Interviewer: The target is a cupin type-2 domain-containing protein: MPLLNLADLADSLTATWKSRVLGEAGDCNIKVLKMDGQSSPAETHDYNEALIVISGALRLSVQGEEIAVAAGEMYLAPAGVPHAVAAGSHGVLVIVDPVGS

The starting nanobody, numbered sequentially like the target, is: EVQLVESGGGLVQPGGSLRLSCAASGFTFDDGDRIHWVRRAPGKGEELVARILLVGGFTYYADSVKGRFTISADISKNTAYLQMNSLRVEDTAVYYCARTSGVYDFGTGRPTPTHWGQGTLVTVSS

A model of the two together, with the target as the first chain:
């Protein structure tokens, strides 16, 4: 079914901060997850990824600077740049990142 | 325990066909999962042959098999398939089925397949 309701799909998830793959576009996954207020350690990837906020806010810590990504906004996480989830996130996040092969 | 069981391998002449099956045991495929067919020929490393994302049926094929092999899945039977047509001697290998979960922890990048089958031997010889 190509029409997807992201809020409904996110509500069906049993855990926060675990994404589910919804489909592919080119060589990228399209994934959805629920956020909660927990924080996480910094991560660095060898690829770019897009963090798209559907509802709520994603709070990030990048190179010592805190960034709030609001609904309707996107953070393009560059390859090689550490980023961490700061406390206080909530809502629904869509992630676009490479399909591994 | 959780496992994938391949079947359908055997001896076939060049130009022939085989259909491999990959059945999940101890778990069910989720529509976010990917199923891979990977082969290992004698003296060679692993080659990703084909992959399918179960939701939407998105596929990938190695250039070496494009147009000859077709990956498919029947989620209701908990089984994936590889239809291999126009087989060549260089297709001789052990074929493995692998599953990658469609569920990712935030922060993890590219998952490796989390479940592997035991392999099924395909021999193409005249």
């Amino acid at each position: 079914m190509p029409l997807l309701n992201l809020a409904d799909l996110a509500d069906s998830l049993t855990a926060t901060w675990k994404s589910r793959v919804l489909g592919e576009a080119g060589d990228c996954n399209i994934k959805v997850l629920k956020m909660d207020g927990q924080s996480s350690p910094a991560e660095t990837h060898d690829y770019n990824e897009a963090l798209i906020v559907i509802s709520g806010a994603l709070r990030l810590s990048v190179q010592g600077e805190e960034i709030a990504v609001a609904a309707g906004e996107m953070y393009l996480a560059p390859a090689g740049v550490p980023h961490a989830v700061a406390a206080g996130s909530h809502g629904v996040l869509v992630i676009v990142d490479p399909v591994g092969s | 325990e959780v496992q994938l069981v391949e079947s359908g391998g055997g001896l076939v002449q060049p130009g022939g066909s085989l259909r491999l099956s990959c059945a999940a045991s101890g778990f069910t495929f989720d529509d976010g999962d990917r199923i891979h067919w990977v082969r290992r020929a004698p003296g060679k490393g692993e080659e990703l042959v084909a992959r399918i994302l179960l939701v939407g049926g998105f596929t990938y094929y190695a250039d070496s098999v494009k147009g000859r092999f077709t990956i498919s899945a029947d989620i209701s039977k908990n089984t994936a398939y590889l239809q291999m047509n126009s087989l060549r001697v260089e297709d001789t290998a052990v074929y493995y089925c692998a599953r990658t979960s469609g569920v990712y922890d935030f922060g993890t990048g590219r998952p490796t397949p989390t479940h592997w089958g035991q392999g099924t031997l395909v021999t193409v010889s005249s």

Every structure and binding effect here is computed rather than measured.

The first variant changes the binder's CDR3: Gly102 to Glu, Phe106 to Ile and Gly109 to Ser. Gly102 and Phe106 form backbone hydrogen bonds with target Val21 and Trp17 respectively. Phe106 also rests against target Trp17, Leu33, Val85 and Ile95, while Gly109 grazes His45 and Tyr47. Do these edits raise, lower or preserve predicted binding?

Designer: They lower it, so the start remains the running best. The variant has no reliable pose, and no single edit can be blamed.

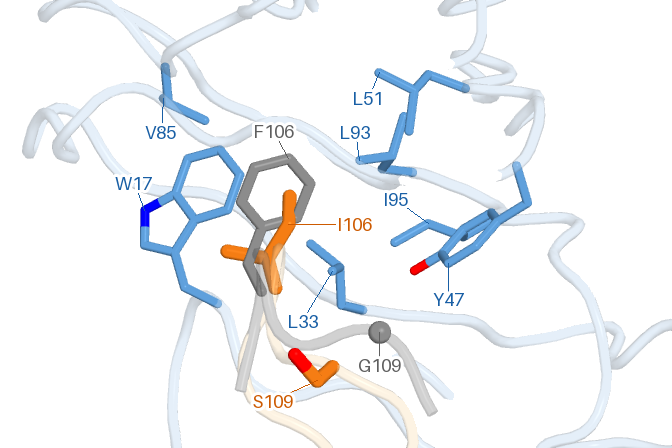
Binder edits Phe106 to Ile and Gly109 to Ser, with old side chains gray, new ones orange, and target residues including Trp17, Leu33 and Tyr47 blue. In every panel, a dashed line is a polar contact in that particular model; the text goes by what most predictions agree on, which may be fewer bonds.

Interviewer: In CDR1, binder Arg34 forms a salt bridge with target Glu24, hydrogen-bonds to Asn29 and touches Val99. Is Arg34 to Tyr likely to harm binding?

Designer: Yes, the predicted harm is large, and the binder's placement becomes uncertain. Tyrosine lacks the positive charge that probably anchors this position to the target's glutamate.

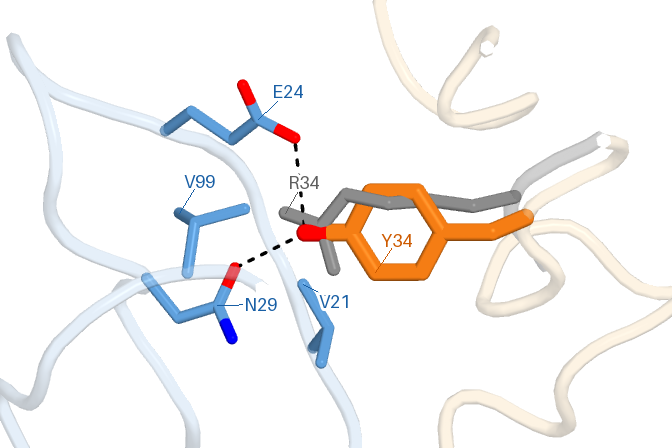
Binder Arg34 to Tyr, with target Val21, Glu24, Asn29 and Val99.

Interviewer: Take binder Gly32 to Ala in CDR1, with Val55 to Thr and Phe58 to Ser in CDR2. Gly32 brushes target Arg20 and Val21, Val55 skims target Val21 through Gly23, and Phe58 lies against target Glu24. I claim this variant binds better. Agree or disagree?

Designer: Agree, it is predicted to bind better and becomes the running best. Ala32 meets target Arg20, Thr55 meets target Leu22, and Ser58 hydrogen-bonds to target Glu24. Small side chains may fit this strand more closely, though the credit can't be divided.

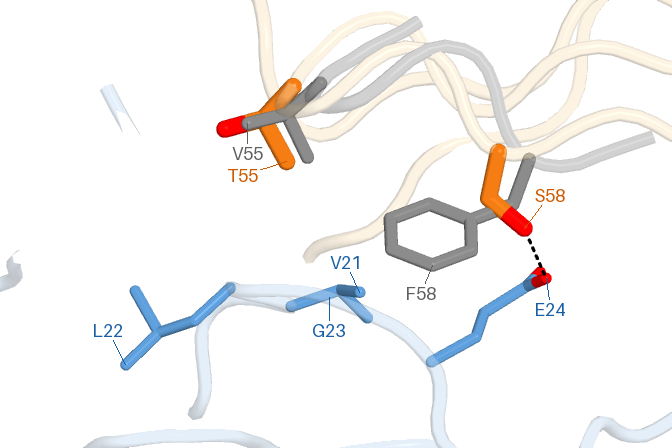
Binder Val55 to Thr and Phe58 to Ser, with target Val21 through Glu24.

Interviewer: A quick check on binder Gly102 to Glu alone, where the backbone bonds to target Val21: gain, loss or wash?

Designer: A large predicted loss, with no dependable pose. Glycine probably lets the two backbones approach closely, leaving little room for a glutamate side chain.

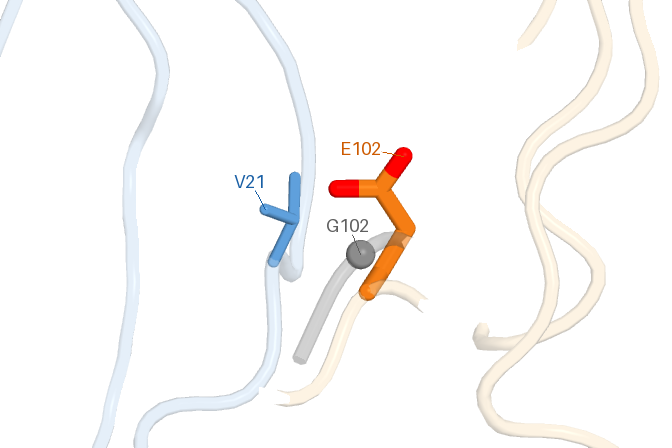
Binder Gly102 to Glu, with target Val21.

Interviewer: Consider binder Arg34 to Gln, replacing the side chain that contacts target Glu24, Asn29 and Val99. Does predicted binding rise, fall or hold?

Designer: It falls sharply, and no clear arrangement emerges. Glutamine can hydrogen-bond but is shorter and neutral, which suggests polarity alone is not enough.

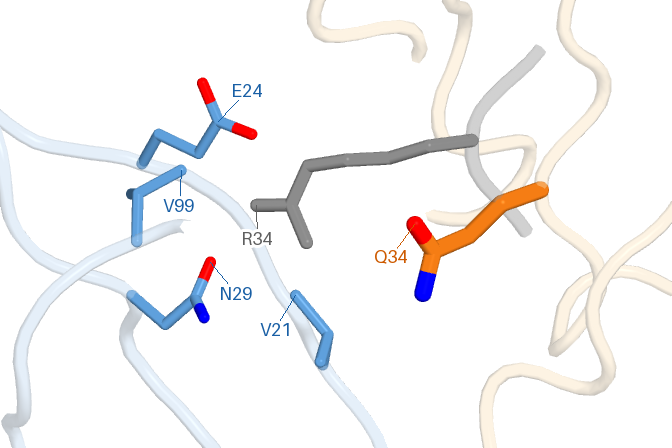
Binder Arg34 to Gln, with target Glu24, Asn29 and Val99.

Interviewer: Is binder Arg34 to Ser, at that same contact with target Glu24, likely to be harmful?

Designer: Yes, it is predicted to be very harmful, again without a trustworthy pose. Serine presumably supplies neither the charge for target Glu24 nor the reach for Asn29 and Val99.

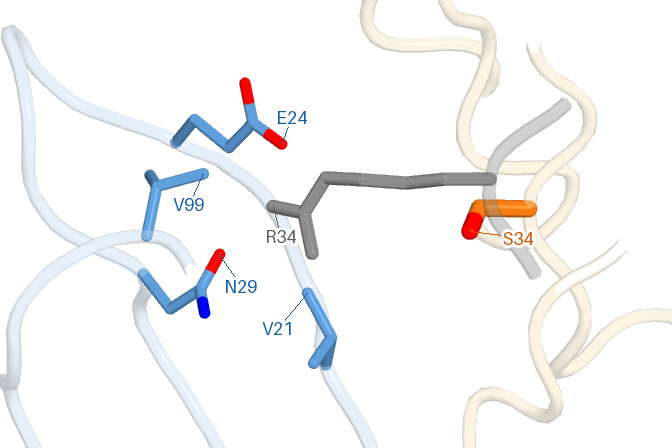
Binder Arg34 to Ser, with target Glu24, Asn29 and Val99.

Interviewer: Binder Thr55 sits against target Leu22. Suppose I say Thr55 to Pro beats the running best. Do you agree?

Designer: I disagree; modelled binding is far worse and the pose is doubtful. Proline restricts the backbone and removes its amide hydrogen, which may distort CDR2.

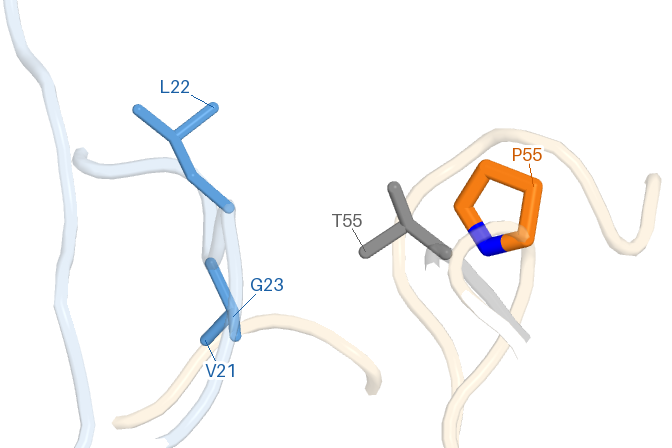
Binder Thr55 to Pro, laid onto the earlier design's pose, with target Val21, Leu22 and Gly23.

Interviewer: In CDR3, binder Gly107 lightly touches target Glu43 and His45. Gly107 to Glu: gain, loss or wash?

Designer: A large computed loss, with no settled pose. The new negative charge may repel target Glu43, or the loop may need glycine's flexibility.

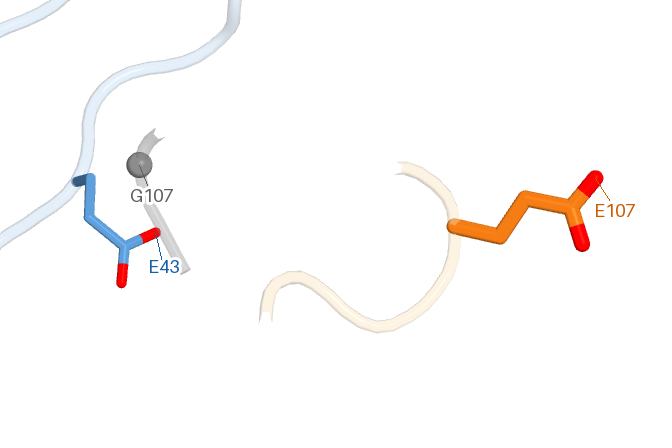
Binder Gly107 to Glu, laid onto the earlier design's pose, with target Glu43.

Interviewer: Consider binder Ser58 to Ala, Phe106 to Leu and Gly107 to Lys together. Ser58 hydrogen-bonds to target Glu24, Phe106 nestles among target Trp17, Leu33, Val85 and Ile95, and Gly107 grazes target Glu43 and His45. Is binding raised, lowered or preserved?

Designer: Lowered, in the prediction. Ala58 touches target Glu24 without the hydrogen bond. Leu106 keeps its backbone bond and meets target Trp17, Ser19 and Leu33, but not Val85 or Ile95. Lys107 lies against target Trp17 and hydrogen-bonds to Gln38. Elsewhere, binder Tyr104 loses contact with target Val21, and binder Asp105 loses its salt bridge to target Lys18. Poorer filling of the hydrophobic pocket may contribute, but the edits can't be separated.

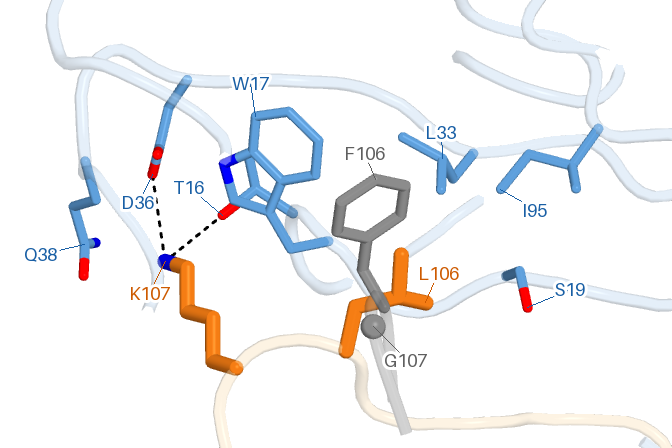
Binder Phe106 to Leu and Gly107 to Lys, with target residues including Trp17, Ser19, Leu33 and Gln38.

Interviewer: Binder Tyr104 pairs its backbone with target Ser19 and leans on Val21 and Lys31. Is Tyr104 to Leu likely to hurt?

Designer: Yes, predicted binding is much weaker, and the binder can't be placed reliably. Leucine may be too short, and the wrong shape, to cover the surface that the flat ring spans.

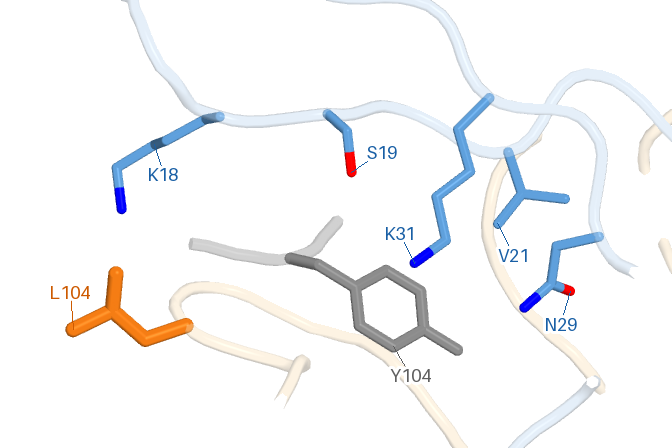
Binder Tyr104 to Leu, laid onto the earlier design's pose, with target Ser19, Val21 and Lys31.

Interviewer: Next door, binder Val103 contacts target Lys18. The claim is that Val103 to Pro improves on the running best. Agree or disagree?

Designer: Disagree; it is expected to bind far worse, with no convincing pose. Both its neighbours form backbone bonds with a target strand, and proline probably disturbs that pairing.

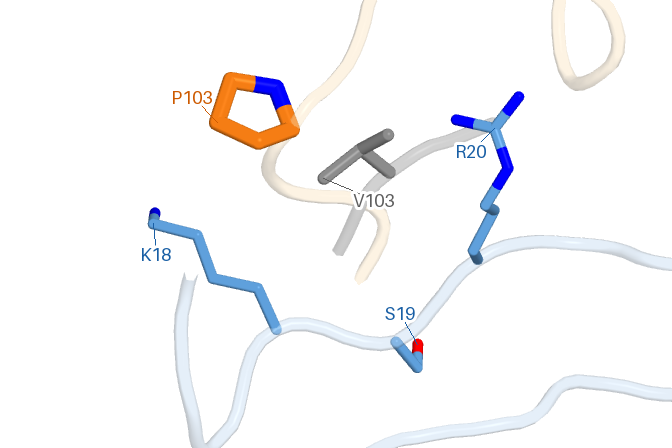
Binder Val103 to Pro, laid onto the earlier design's pose, with target Lys18, Ser19 and Arg20.

Interviewer: Binder Asp105, also in CDR3, has a salt bridge with target Lys18. Asp105 to Tyr: gain, loss or wash?

Designer: A large predicted gain, making this the running best. Tyr105 rests against target Lys18, perhaps along its hydrocarbon stem. Binder Val103 now touches target Arg20, and binder Tyr104 adds hydrogen bonds to target Ser19 and Lys31 while leaving Val21. Binder Ser58 loses its hydrogen bond to target Glu24. The loop may sit better without aspartate, whose salt bridge might not repay the cost of shedding water.

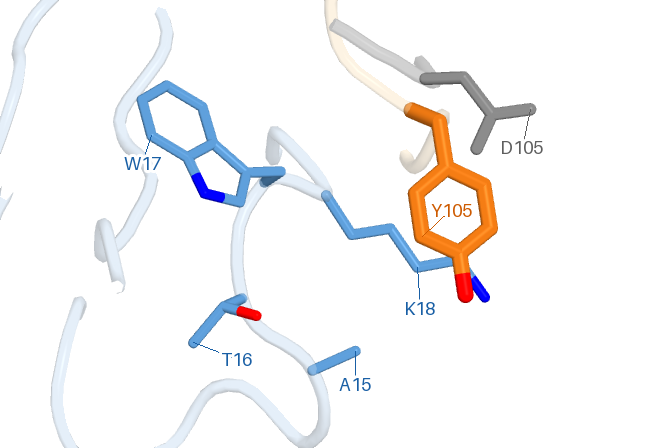
Binder Asp105 to Tyr, with target Ala15 through Lys18.

Interviewer: Binder Ser58 still touches target Glu24. Does Ser58 to Arg raise, lower or preserve predicted binding?

Designer: It lowers it greatly. Arg58 contacts target Glu24 and Gly26 and hydrogen-bonds to the Gly26 backbone, but forms no salt bridge. Those contacts don't explain the loss, though a long, charged side chain may be costly to accommodate here.

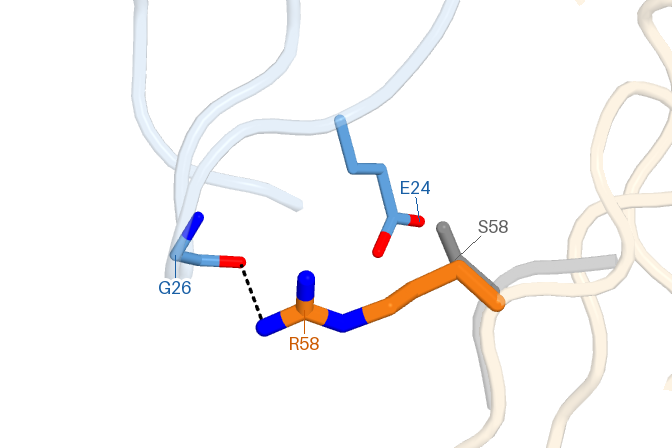
Binder Ser58 to Arg, with target Glu24 and Gly26.

Interviewer: Is binder Tyr105 to Arg, replacing the ring against target Lys18, likely to be harmful?

Designer: No, it is predicted to be about neutral, and the running best keeps Tyr105. Arg105 only brushes target Thr16, Trp17 and Lys18. That suggests the earlier gain owes more to removing aspartate than to tyrosine's packing.

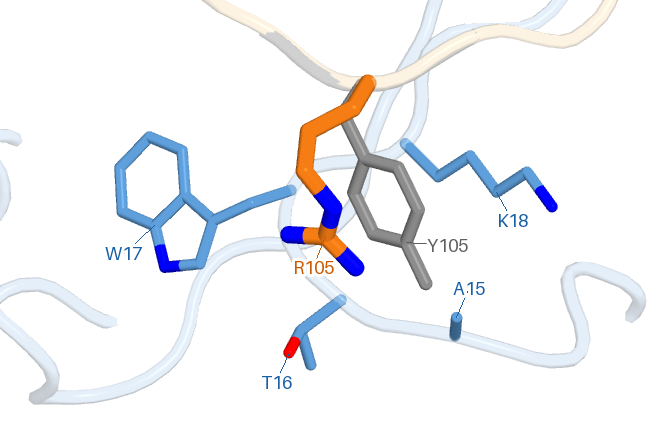
Binder Tyr105 to Arg, with target Ala15 through Lys18.

Interviewer: Now take binder Arg34 to Lys, Leu53 to Phe and Tyr104 to Phe. Arg34 engages target Glu24, Asn29 and Val99; Leu53, in CDR2, covers target Val21, Gly23 and Glu24; Tyr104 bonds to target Ser19 and Lys31. Would you agree that this variant binds better?

Designer: No, its computed binding is far worse, and its pose is unresolved. Losing arginine fits the other results at position 34, but extra bulk at 53 or the missing hydroxyl at 104 could also matter.

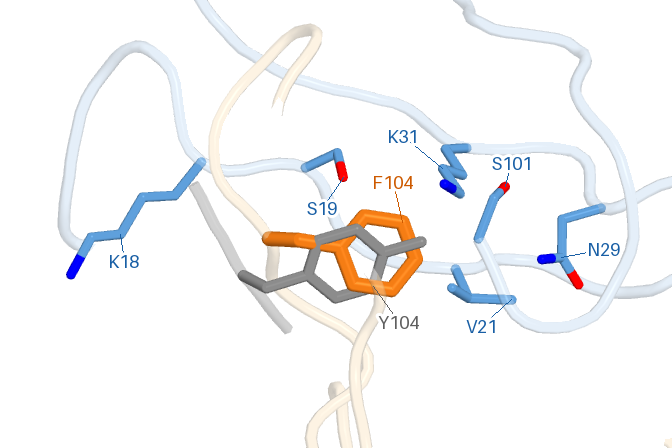
Binder Tyr104 to Phe, with target residues including Ser19, Val21 and Lys31.

Interviewer: Binder Pro113, in CDR3, makes no consistent contact with the target. Pro113 to Ala: gain, loss or wash?

Designer: A predicted gain, and it becomes the running best. Ala113 has no lasting contact either, but the backbone of binder Gly107 now hydrogen-bonds to target His45. Binder Tyr104 regains target Val21 and gives up its added bonds to Ser19 and Lys31, while binder Val103 leaves target Arg20. The effect looks indirect, perhaps because removing proline lets the loop resettle.

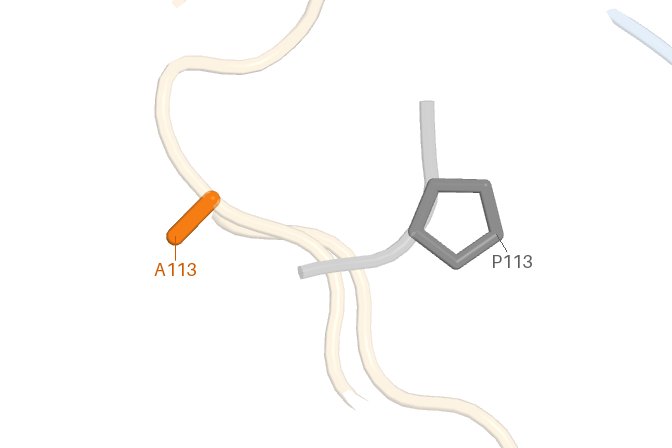
Binder Pro113 to Ala, with the old binder laid onto the new pose and no target residue close enough to draw.

Interviewer: Which design ranks highest overall?

Designer: The one carrying Gly32 to Ala, Val55 to Thr, Phe58 to Ser, Asp105 to Tyr and Pro113 to Ala. Its interface is confidently modelled, and it is predicted to bind far better than the start: EVQLVESGGGLVQPGGSLRLSCAASGFTFDDADRIHWVRRAPGKGEELVARILLTGGSTYYADSVKGRFTISADISKNTAYLQMNSLRVEDTAVYYCARTSGVYYFGTGRPTATHWGQGTLVTVSS

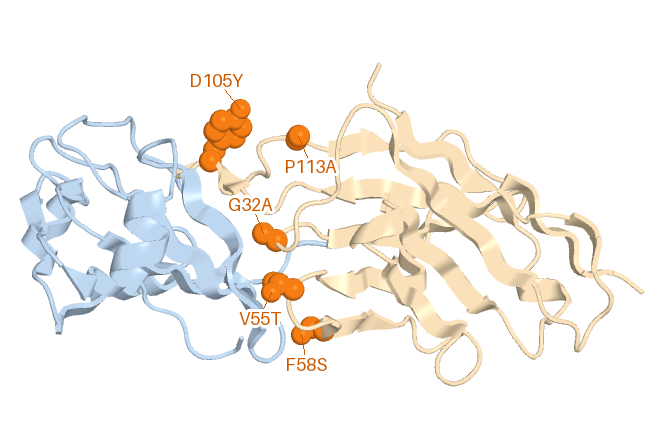
The whole final complex, with the target pale blue, the binder pale orange and side chains that differ from the start as orange spheres.

Interviewer: What does this target want from a binder?

Designer: The predictions favor a CDR3 whose backbone pairs with target Val21, Ser19 and Trp17. On the binder, that means glycine at 102, tyrosine at 104 and probably phenylalanine at 106 for the hydrophobic pocket, though 106 is never edited alone. Tyrosine or arginine does better than aspartate at 105, and alanine better than proline at 113.

They also favor binder Arg34 against target Glu24 and Asn29, with Leu53 alongside and a small residue such as serine at 58. Binder Asp30 and Asp31 form salt bridges with target Arg20, although no variant tests them.

In the binder, the predictions argue against replacing Arg34, and against glutamate at 102 or 107, proline at 55 or 103, leucine at 104 and arginine at 58.